# Nanobody variants against a ComF family protein

The target is a ComF family protein from Fructilactobacillus.

Target sequence: MFERCLWCDNQLRPTLTVTWFFSLQPYQAPQLCHRCQPLFEPPKQPQCSQCGRFQTDVLICGDCQAWNEWGFAVLKNQALYPYHGMMQEYLDRYKFKGDYALRLLVKERLERCLPDDGSLIVPIPVATAQRQQRKFNQVEGWLTDVDWLDALVAKPKTTNQHQRSRQQRLQTWQPFSINPAAVTQLQGVSVCLVDDVYTTGQTVHQAQRLLLQNGAAQVCSVTLAR

Starting nanobody, numbered sequentially along the chain: EVQLVESGGGVVQPGGSLRLSCAASGFTFSIAIMYWYRQAAGIERELIASISRSGSTQYVDSVKGRFTISRDNSENTMYLQMNSLRAEDTGLYYCAAFYFEDFEFFKYWGQGTLVTVSS

Computed backbone of the complex, before any changes:
Amino acid sequence: MFERCLWCDNQLRPTLTVTWFFSLQPYQAPQLCHRCQPLFEPPKQPQCSQCGRFQTDVLICGDCQAWNEWGFAVLKNQALYPYHGMMQEYLDRYKFKGDYALRLLVKERLERCLPDDGSLIVPIPVATAQRQQRKFNQVEGWLTDVDWLDALVAKPKTTNQHQRSRQQRLQTWQPFSINPAAVTQLQGVSVCLVDDVYTTGQTVHQAQRLLLQNGAAQVCSVTLAR
Amino acid sequence: EVQLVESGGGVVQPGGSLRLSCAASGFTFSIAIMYWYRQAAGIERELIASISRSGSTQYVDSVKGRFTISRDNSENTMYLQMNSLRAEDTGLYYCAAFYFEDFEFFKYWGQGTLVTVSS
């Protein structure tokens, strides 16, 4: 029985190279067929120098100009892919339809973007109710071979955001709290947040503010898409 | 409900001028950072100019010195004065607003106004 492409389910055929033959290494089958492999190559176009938005130049994009004007500490985000197109479909299948094997398609590339300077790796959590429904946190699925710290806890949502009171709007401004077990480890260290999608940047900026207030020296982030 | 309505687009010869307007309603205009984006055929929207709440402006290199963004908070209107127009300035021009209100972040887009620069 031949292995199958993780994306399109077509049968994979072994490809043996002269380099592999003389390497004396075990054969490692590809995860994707030839048609699907290019779909998962990061584009080689300029990116916003703060958030990694794919664009025609390296200048700060409009969303980052807004965050700077609002006085948030600068947050450097590295994004691997643009969100529109393939990553929308990938996340639909992986995150919402629960195809856990799809984590393998991006895991190595995402791990290579993580800092190797002693920074603490901190995934953005999912709410407890969503974790129970899906049985996994989509970000943790990419970090199975990485030492990461469960430093952030998603606050429970007691309503489906139907409440309109002024006090409840204030509570939605900070969707996270610090895991008490992590407080000592955060003191004076660099933190790298990991999330699936950077949209406007609200999630990572809220997490950054909380981490800095609780003793982190600086915060950056890595997202699969922007 | 929030609305951004662009106007002032049209056909102009190279070297000509146009003035675009973006009329805003449904939010407090003065708290928004306002933007002009351009979309040429076959490419994604690109930011070309922005104006902060305090009136500070930024431009991409391709329009710097030729385009001037401005805002009038009393009329809830943003403008783009486009001078020395070139064929590569042809495209659909969008205004956008990004603001924080009631502890939420909002971003809205207009429908666009078409600018054609041709001889």
């Amino acid at each position: 029985m031949f292995e199958r492409c993780l994306w399109c389910d077509n049968q994979l055929r072994p490809t043996l190279t002269v380099t592999w033959f003389f390497s004396l290494q075990p054969y490692q089958a590809p995860q994707l067929c030839h048609r699907c492999q290019p779909l998962f190559e990061p584009p080689k176009q300029p990116q916003c120098s703060q958030c990694g938005r794919f664009q025609t130049d390296v200048l700060i994009c409009g969303d980052c100009q807004a965050w700077n004007e609002w006085g948030f500490a600068v947050l450097k985000n590295q994004a691997l892919y643009p969100y529109h197109g393939m990553m929308q479909e990938y996340l639909d299948r992986y995150k919402f339809k629960g195809d856990y094997a799809l984590r393998l398609l991006v895991k190595e590339r995402l791990e290579r973007c993580l800092p190797d300077d002693g920074s603490l790796i901190v995934p953005i959590p999912v709410a407890t109710a969503q974790r129970q429904q899906r049985k996994f946190n989509q970000v943790e699925g990419w970090l199975t071979d990485v030492d990461w710290l469960d430093a952030l806890v998603a606050k429970p949502k007691t309503t489906n955001q139907h409440q309109r009171s002024r006090q409840q709007r204030l509570q939605t401004w900070q969707p996270f709290s610090i895991n008490p077990a992590a407080v000592t480890q955060l003191q004076g260290v660099s933190v790298c947040l990991v999330d699936d999608v950077y949209t406007t940047g609200q999630t990572v900026h809220q997490a950054q503010r909380l981490l800095l207030q609780n003793g982190a020296a600086q915060v950056c982030s890595v997202t699969l898409a922007r | 409900e929030v609305q951004l309505v662009e106007s002032g687009g049209g056909v102009v010869q190279p070297g000509g001028s146009l003035r675009l307007s973006c009329a805003a309603s449904g939010f407090t205009f003065s708290i928004a950072i306002m933007y002009w984006y351009r979309q040429a055929a076959g490419i994604e929207r690109e930011l070309i100019a922005s104006i902060s709440r305090s009136g500070s402006t930024q431009y991409v290199d391709s329009v710097k010195g030729r385009f001037t963004i401005s805002r009038d908070n009393s009329e809830n209107t943003m403008y783009l004065q486009m001078n020395s127009l070139r064929a590569e300035d042809t495209g659909l021009y969008y205004c956008a607003a990004f603001y924080f209100e009631d502890f939420e972040f909002f971003k809205y887009w207009g429908q666009g106004t078409l600018v054609t620069v041709s001889s």

All structures and effects are computed, not measured, and come from comparing predicted interfaces.

## CDR1 and CDR2 beside target Gln65 and Glu69

Ile33Leu + Ser50Glu is expected to reduce affinity relative to the starting design, which remains the baseline. There, Ile33 in CDR1 rests against target Ala66 and Glu69, and Ser50 in CDR2 hydrogen-bonds to target Gln65. The variant cannot be placed reliably on the target, so its contacts are unknown, and the effects of altered branching and added charge cannot be separated.

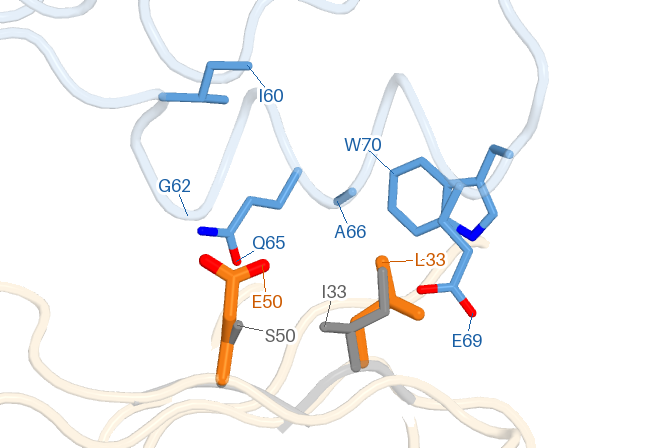
Ile33Leu + Ser50Glu laid onto the baseline pose, with old side chains gray, new ones orange and target residues, including Gln65, Ala66 and Glu69, blue. Throughout, dashed lines are the polar contacts of just the one model drawn; the description keeps to bonds found in a majority of the models.

With Gln58Ser in CDR2, the modelled interaction gets weaker. Gln58 lies against target Gln65 and hydrogen-bonds to it, whereas serine only grazes that residue. Serine is still polar but probably too short to span the gap, and Gln58 stays.

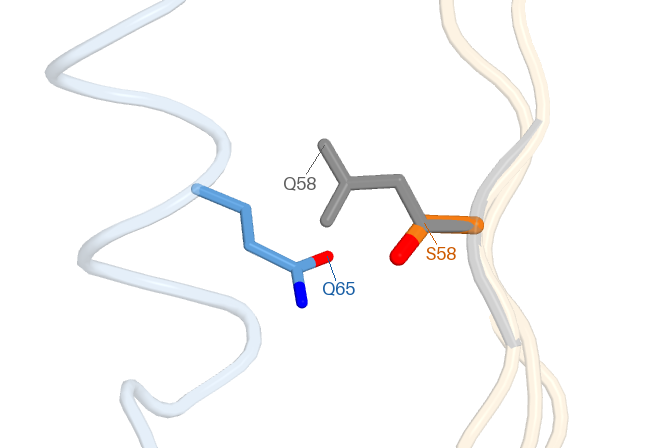
Gln58Ser beside target Gln65, with the baseline binder laid onto the new pose.

Arg53Trp, also in CDR2, leaves predicted affinity about the same and is not kept. Binder Arg53 makes a backbone hydrogen bond to target Glu69; tryptophan instead leans on target Glu69 and Trp70. Elsewhere, hydrogen bonds appear from binder Thr28 to target Arg166 and from the binder's Phe103 backbone to target Gln202. Gains and losses seem to balance.

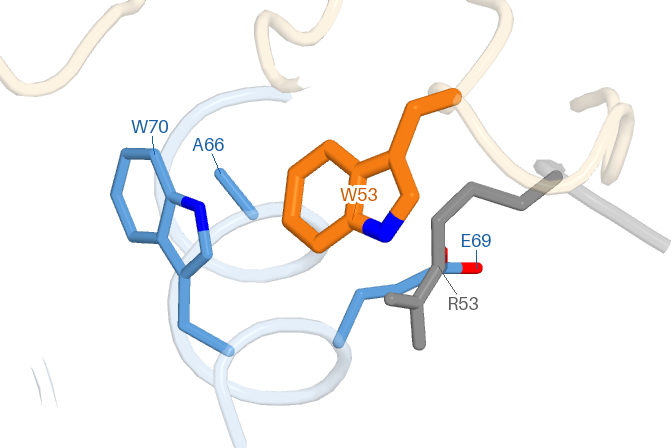
Arg53Trp with target Ala66, Glu69 and Trp70.

## CDR3 near target Trp67 and Trp70

Phe98Leu makes no appreciable difference to the modelled interaction, so the baseline holds. The ring touches target Asp63, Ala66, Trp70 and Thr200, while the smaller leucine keeps only Asp63 and Ala66. Other binder residues may compensate: Arg53 reaches target Trp70, Phe100 meets target Phe72, and Phe105 trades target Gln202 for Ala66.

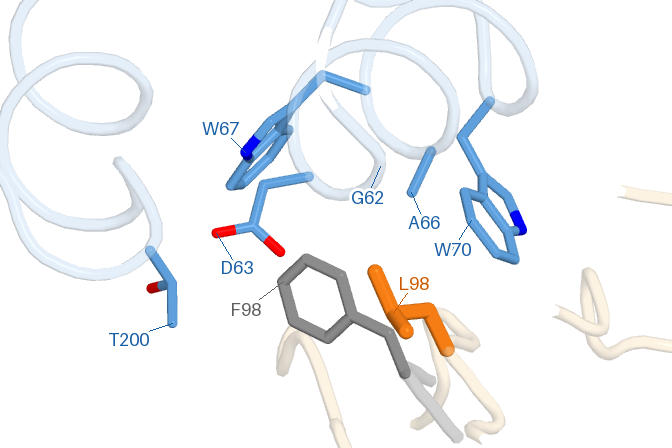
Phe98Leu among target Asp63, Ala66, Trp70 and Thr200.

Phe105Arg is expected to reduce affinity sharply. In the baseline, Phe105 nestles against target Trp67, Trp70 and Gln202; with arginine, no dependable pose emerges. A flexible, charged side chain is plausibly a poor substitute for a nonpolar ring against these tryptophans.

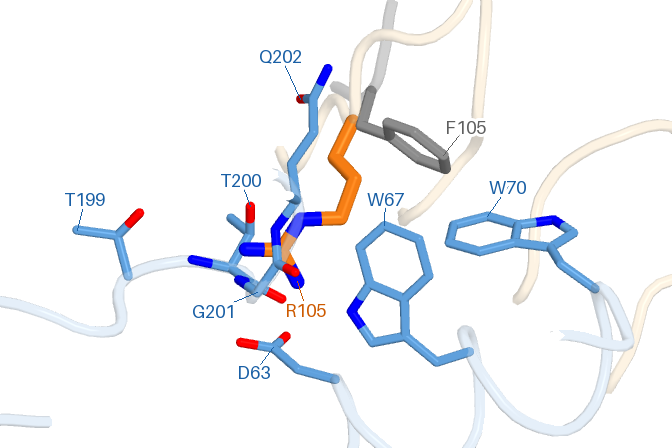
Phe105Arg laid onto the baseline pose, near target Trp67, Trp70 and Gln202.

The opposite charge, Phe105Asp, makes the modelled interaction much weaker. Again the binder's placement is uncertain, leaving no new contacts to interpret. Since both charges fare badly, the cost of stripping water from a charged group is a likelier explanation than its sign. Neither edit is retained.

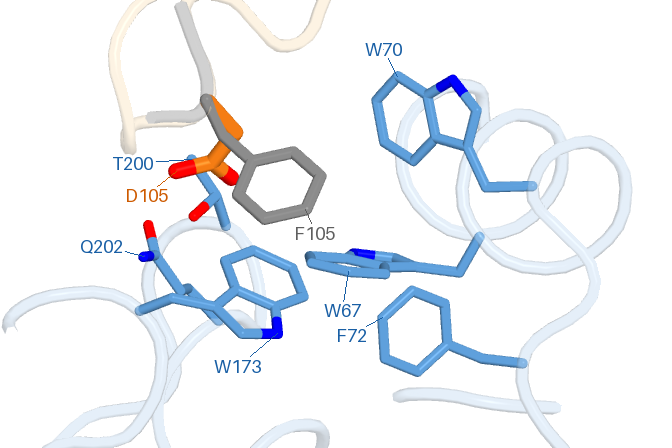
Phe105Asp laid onto the baseline pose, near target Trp67, Trp70, Phe72 and Gln202.

## Along the target's helical stretch from Gly62 to Trp70

Ser50Leu in CDR2 is expected to enhance affinity and becomes the baseline. Serine's hydrogen bond to target Gln65 gives way to leucine packing against the same residue, and binder Arg45 gains a backbone hydrogen bond to the target's Arg53. Glutamine has methylene groups as well as a polar tip, and covering it may be worth more than a hydrogen bond that water could also supply.

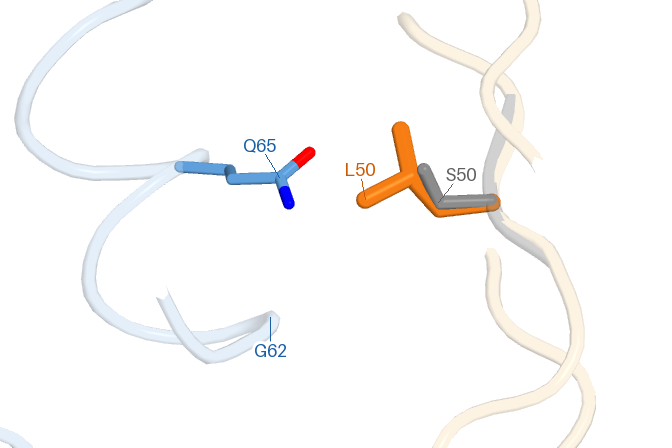
Ser50Leu with target Gly62 and Gln65, the earlier binder laid onto the new pose.

On the Leu50 baseline, Phe105Leu in CDR3 makes the modelled interaction far weaker and is set aside. Here Phe105 contacts target Trp67, Trp70, Phe72, Leu170 and Gln202, with a backbone hydrogen bond to Gln202. Leucine loses Phe72, Leu170 and that bond, and the link from binder Arg45 disappears too. In this pose, nonpolar character alone apparently cannot replace the ring's reach.

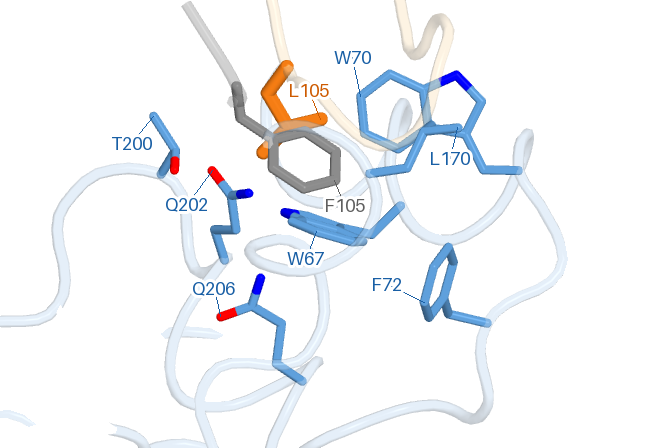
Phe105Leu with target Trp67, Trp70, Phe72, Leu170 and Gln202.

For Ile33Tyr in CDR1, predicted affinity is essentially unchanged, and Ile33 stays. Isoleucine sits against target Ala66, Glu69 and Trp70; tyrosine gives up Trp70 but hydrogen-bonds to Glu69. Meanwhile binder Arg53 loses its salt bridge to that glutamate, and binder Arg45 its backbone hydrogen bond, which may cancel the gain.

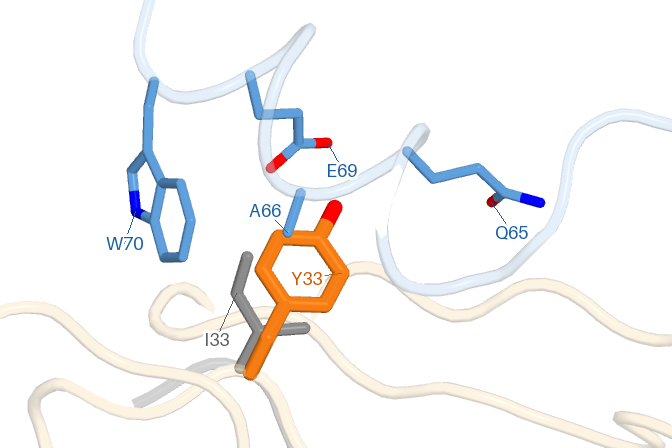
Ile33Tyr beside target Gln65, Ala66, Glu69 and Trp70.

Arg53Ser + Phe100Ile, pairing CDR2 with CDR3, is expected to reduce affinity and is not adopted. Ser53 hydrogen-bonds to target Glu69 but cannot reproduce arginine's salt bridge. Position 100 leaves target Arg166, Arg169 and Leu170 for Ala66, Trp67 and Trp70, adding a backbone hydrogen bond to Trp70. Binder Phe105 also loses target Phe72 and its bond to Gln202. The missing charge pair could contribute, although neither edit is isolated.

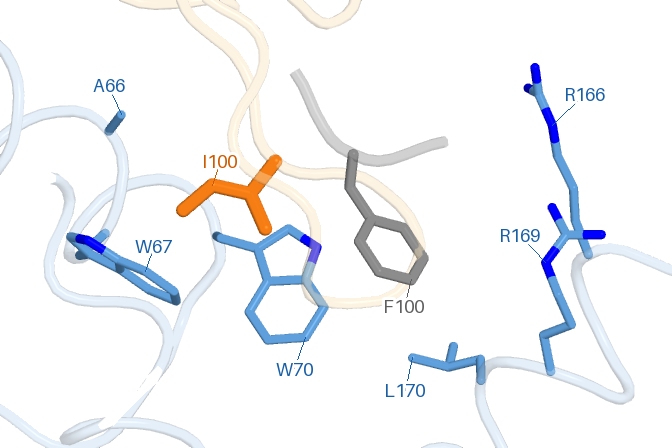
Phe100Ile with target Ala66, Trp67, Trp70, Arg166, Arg169 and Leu170.

## CDR3 and its neighbours among the target's helices

The modelled interaction gets much weaker with Phe100Val + Lys107Asn, so the baseline stands. The edits remove the ring lying against target Arg166, Arg169 and Leu170, along with the lysine that forms a salt bridge with target Asp63. Valine is smaller and asparagine uncharged, so either could be costly, but the variant has no trustworthy pose to examine.

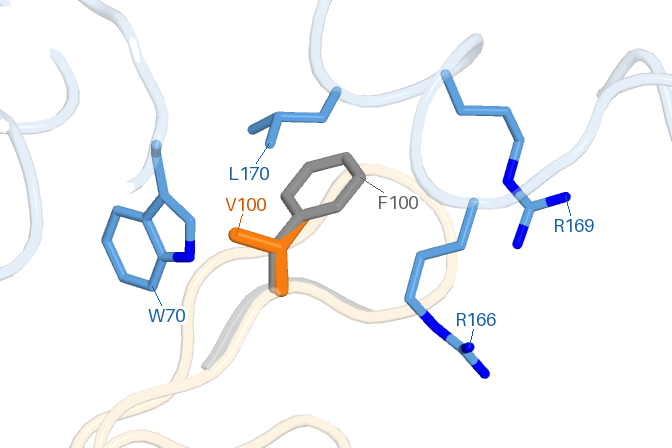
Phe100Val laid onto the baseline pose, with target Trp70, Arg166, Arg169 and Leu170.

Phe103Pro is expected to reduce affinity greatly and is dropped. Phe103 lies against target Arg169 and Trp173, both natural partners for an aromatic ring, while the proline variant has no settled placement. Proline removes that aromatic surface and restricts the backbone, so it may also distort CDR3.

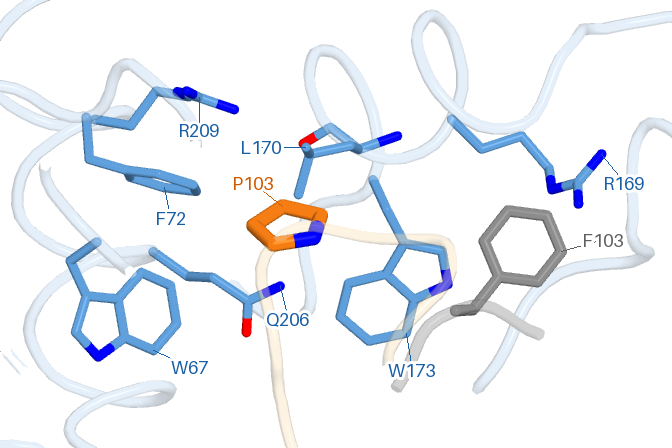
Phe103Pro laid onto the baseline pose, among target Phe72, Arg169, Leu170 and Trp173.

With Phe105Ser, the modelled interaction gets weaker, and the baseline is unchanged. Serine still touches target Trp67 and Trp70, keeps the backbone hydrogen bond to Gln202 and adds one from its side chain, but no longer reaches Phe72 or Leu170. Binder Phe100 picks up target Trp70 and Phe72, and binder Asp102 forms a salt bridge with target Arg166. These adjustments may explain why serine costs less than leucine on the same baseline.

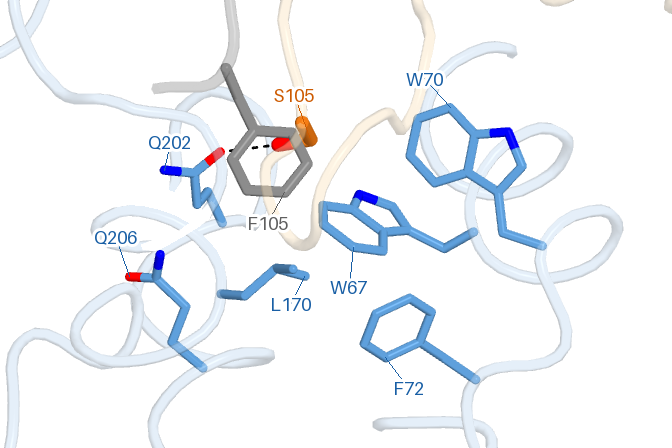
Phe105Ser with target Trp67, Trp70, Phe72, Leu170 and Gln202.

Phe100Ile + Asp102Tyr is expected to enhance affinity, and both edits join Leu50 in the baseline. The binder shifts on the target. Where Phe100 meets target Arg166, Arg169 and Leu170, Ile100 tucks against Ala66, Trp67, Trp70 and Phe72, its backbone hydrogen-bonding to Trp70. Asp102 has no lasting partner, but Tyr102 reaches target Leu170, and binder Arg53 gains contacts with target Glu69 and Trp70.

One reading is that isoleucine fills the aromatic patch while tyrosine covers the vacated Leu170. Phe100Ile also occurs in the weaker pairing with Arg53Ser and is never tested alone, so the credit belongs to the combination.

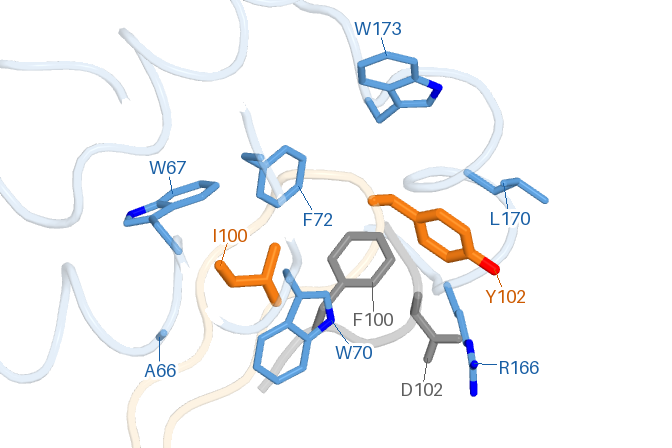
Phe100Ile + Asp102Tyr with target Trp67, Trp70, Phe72 and Leu170, the earlier binder laid onto the new pose.

From this baseline, Arg53Tyr + Tyr99Trp makes the modelled interaction far weaker and is not kept. In CDR2, Tyr53 still touches target Trp70 but lacks arginine's salt bridge and hydrogen bond with Glu69. In CDR3, Tyr99 rests on target Trp70, whereas the bulkier Trp99 finds no consistent partner. The binder moves again, and its Ile100 loses target Ala66 and Trp67. Lost charge pairing, added bulk or both could be responsible.

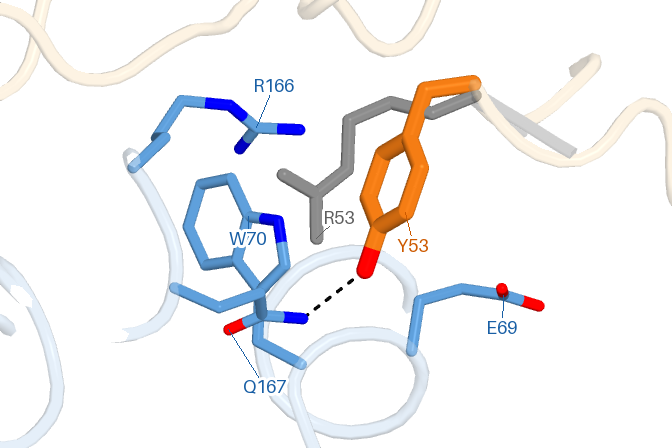
Arg53Tyr with target Glu69, Trp70, Arg166 and Gln167, the baseline binder laid onto the new pose.

Phe105Leu, now made alongside Ile100 and Tyr102, is expected to enhance affinity and is carried forward. In the shifted pose, Phe105 contacts target Asp63, Ala66, Trp67 and Thr200, with a backbone hydrogen bond to Gln202. Leucine keeps only Asp63 and Thr200, so its own contacts do not explain the gain, though a new salt bridge between binder Glu101 and target Arg169 may help.

The same edit is strongly unfavorable in the earlier pose. Plausibly, with Ile100 now covering the target's aromatic patch, a ring at position 105 is no longer needed, and a smaller side chain lets the loop settle.

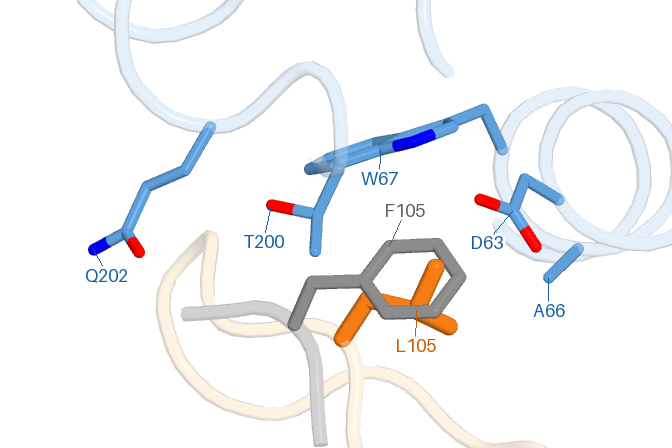
Phe105Leu with target Asp63, Ala66, Trp67, Thr200 and Gln202.

After Phe103Met, the modelled interaction gets weaker, so Phe103 stays. The ring now spans target Phe72, Trp173, His205, Gln206 and Arg209; methionine retains the latter residues but loses Phe72 and Trp173. Binder Glu104 also loses its salt bridge to target Arg169. A flexible thioether seems a poorer match for these aromatic neighbours than a flat ring.

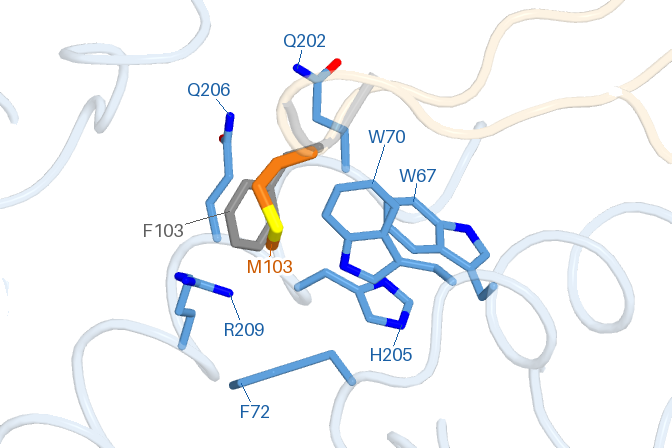
Phe103Met with target Phe72, His205, Gln206 and Arg209.

## The whole interface

The best design overall carries Ser50Leu + Phe100Ile + Asp102Tyr + Phe105Leu. Its modelled interaction is much stronger than that of the starting design, and its interface is predicted with confidence.

Final sequence: EVQLVESGGGVVQPGGSLRLSCAASGFTFSIAIMYWYRQAAGIERELIALISRSGSTQYVDSVKGRFTISRDNSENTMYLQMNSLRAEDTGLYYCAAFYIEYFELFKYWGQGTLVTVSS

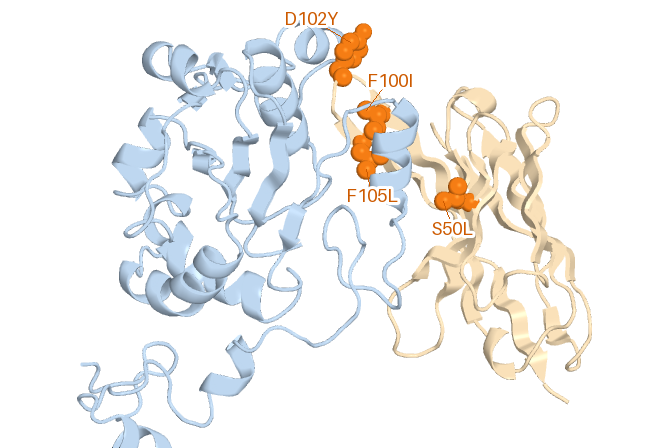
The whole final complex, with the target pale blue, the binder pale orange and side chains that differ from the start as orange spheres.

The predictions favor a nonpolar CDR3 core against the target's aromatic residues. Binder Ile100 sits against target Trp67, Trp70 and Phe72, and is favored together with Tyr102 on target Leu170. Binder position 103 does best with an aromatic ring beside target Trp173. Position 105 depends on its neighbours: phenylalanine is preferred with Phe100 and Asp102, leucine with Ile100 and Tyr102.

At target Gln65, the models prefer leucine at binder position 50 and the long polar reach of glutamine at 58. Complementary charges surround the core, with binder Arg53 facing target Glu69, binder Lys107 facing target Asp63, and binder Glu101 and Glu104 facing the target's Arg166 and Arg169 patch, although no variant isolates these salt bridges. Binder positions 33, 53 and 98 each tolerate a substitution before the pose shifts, without a predicted gain.

The predictions argue against a charge or serine at binder position 105, proline or methionine at 103, and shortening Gln58 to serine. They also disfavor the paired edits that remove binder Arg53 or Lys107. Once CDR3 changes its fit, a preference seen in the earlier pose needs checking again.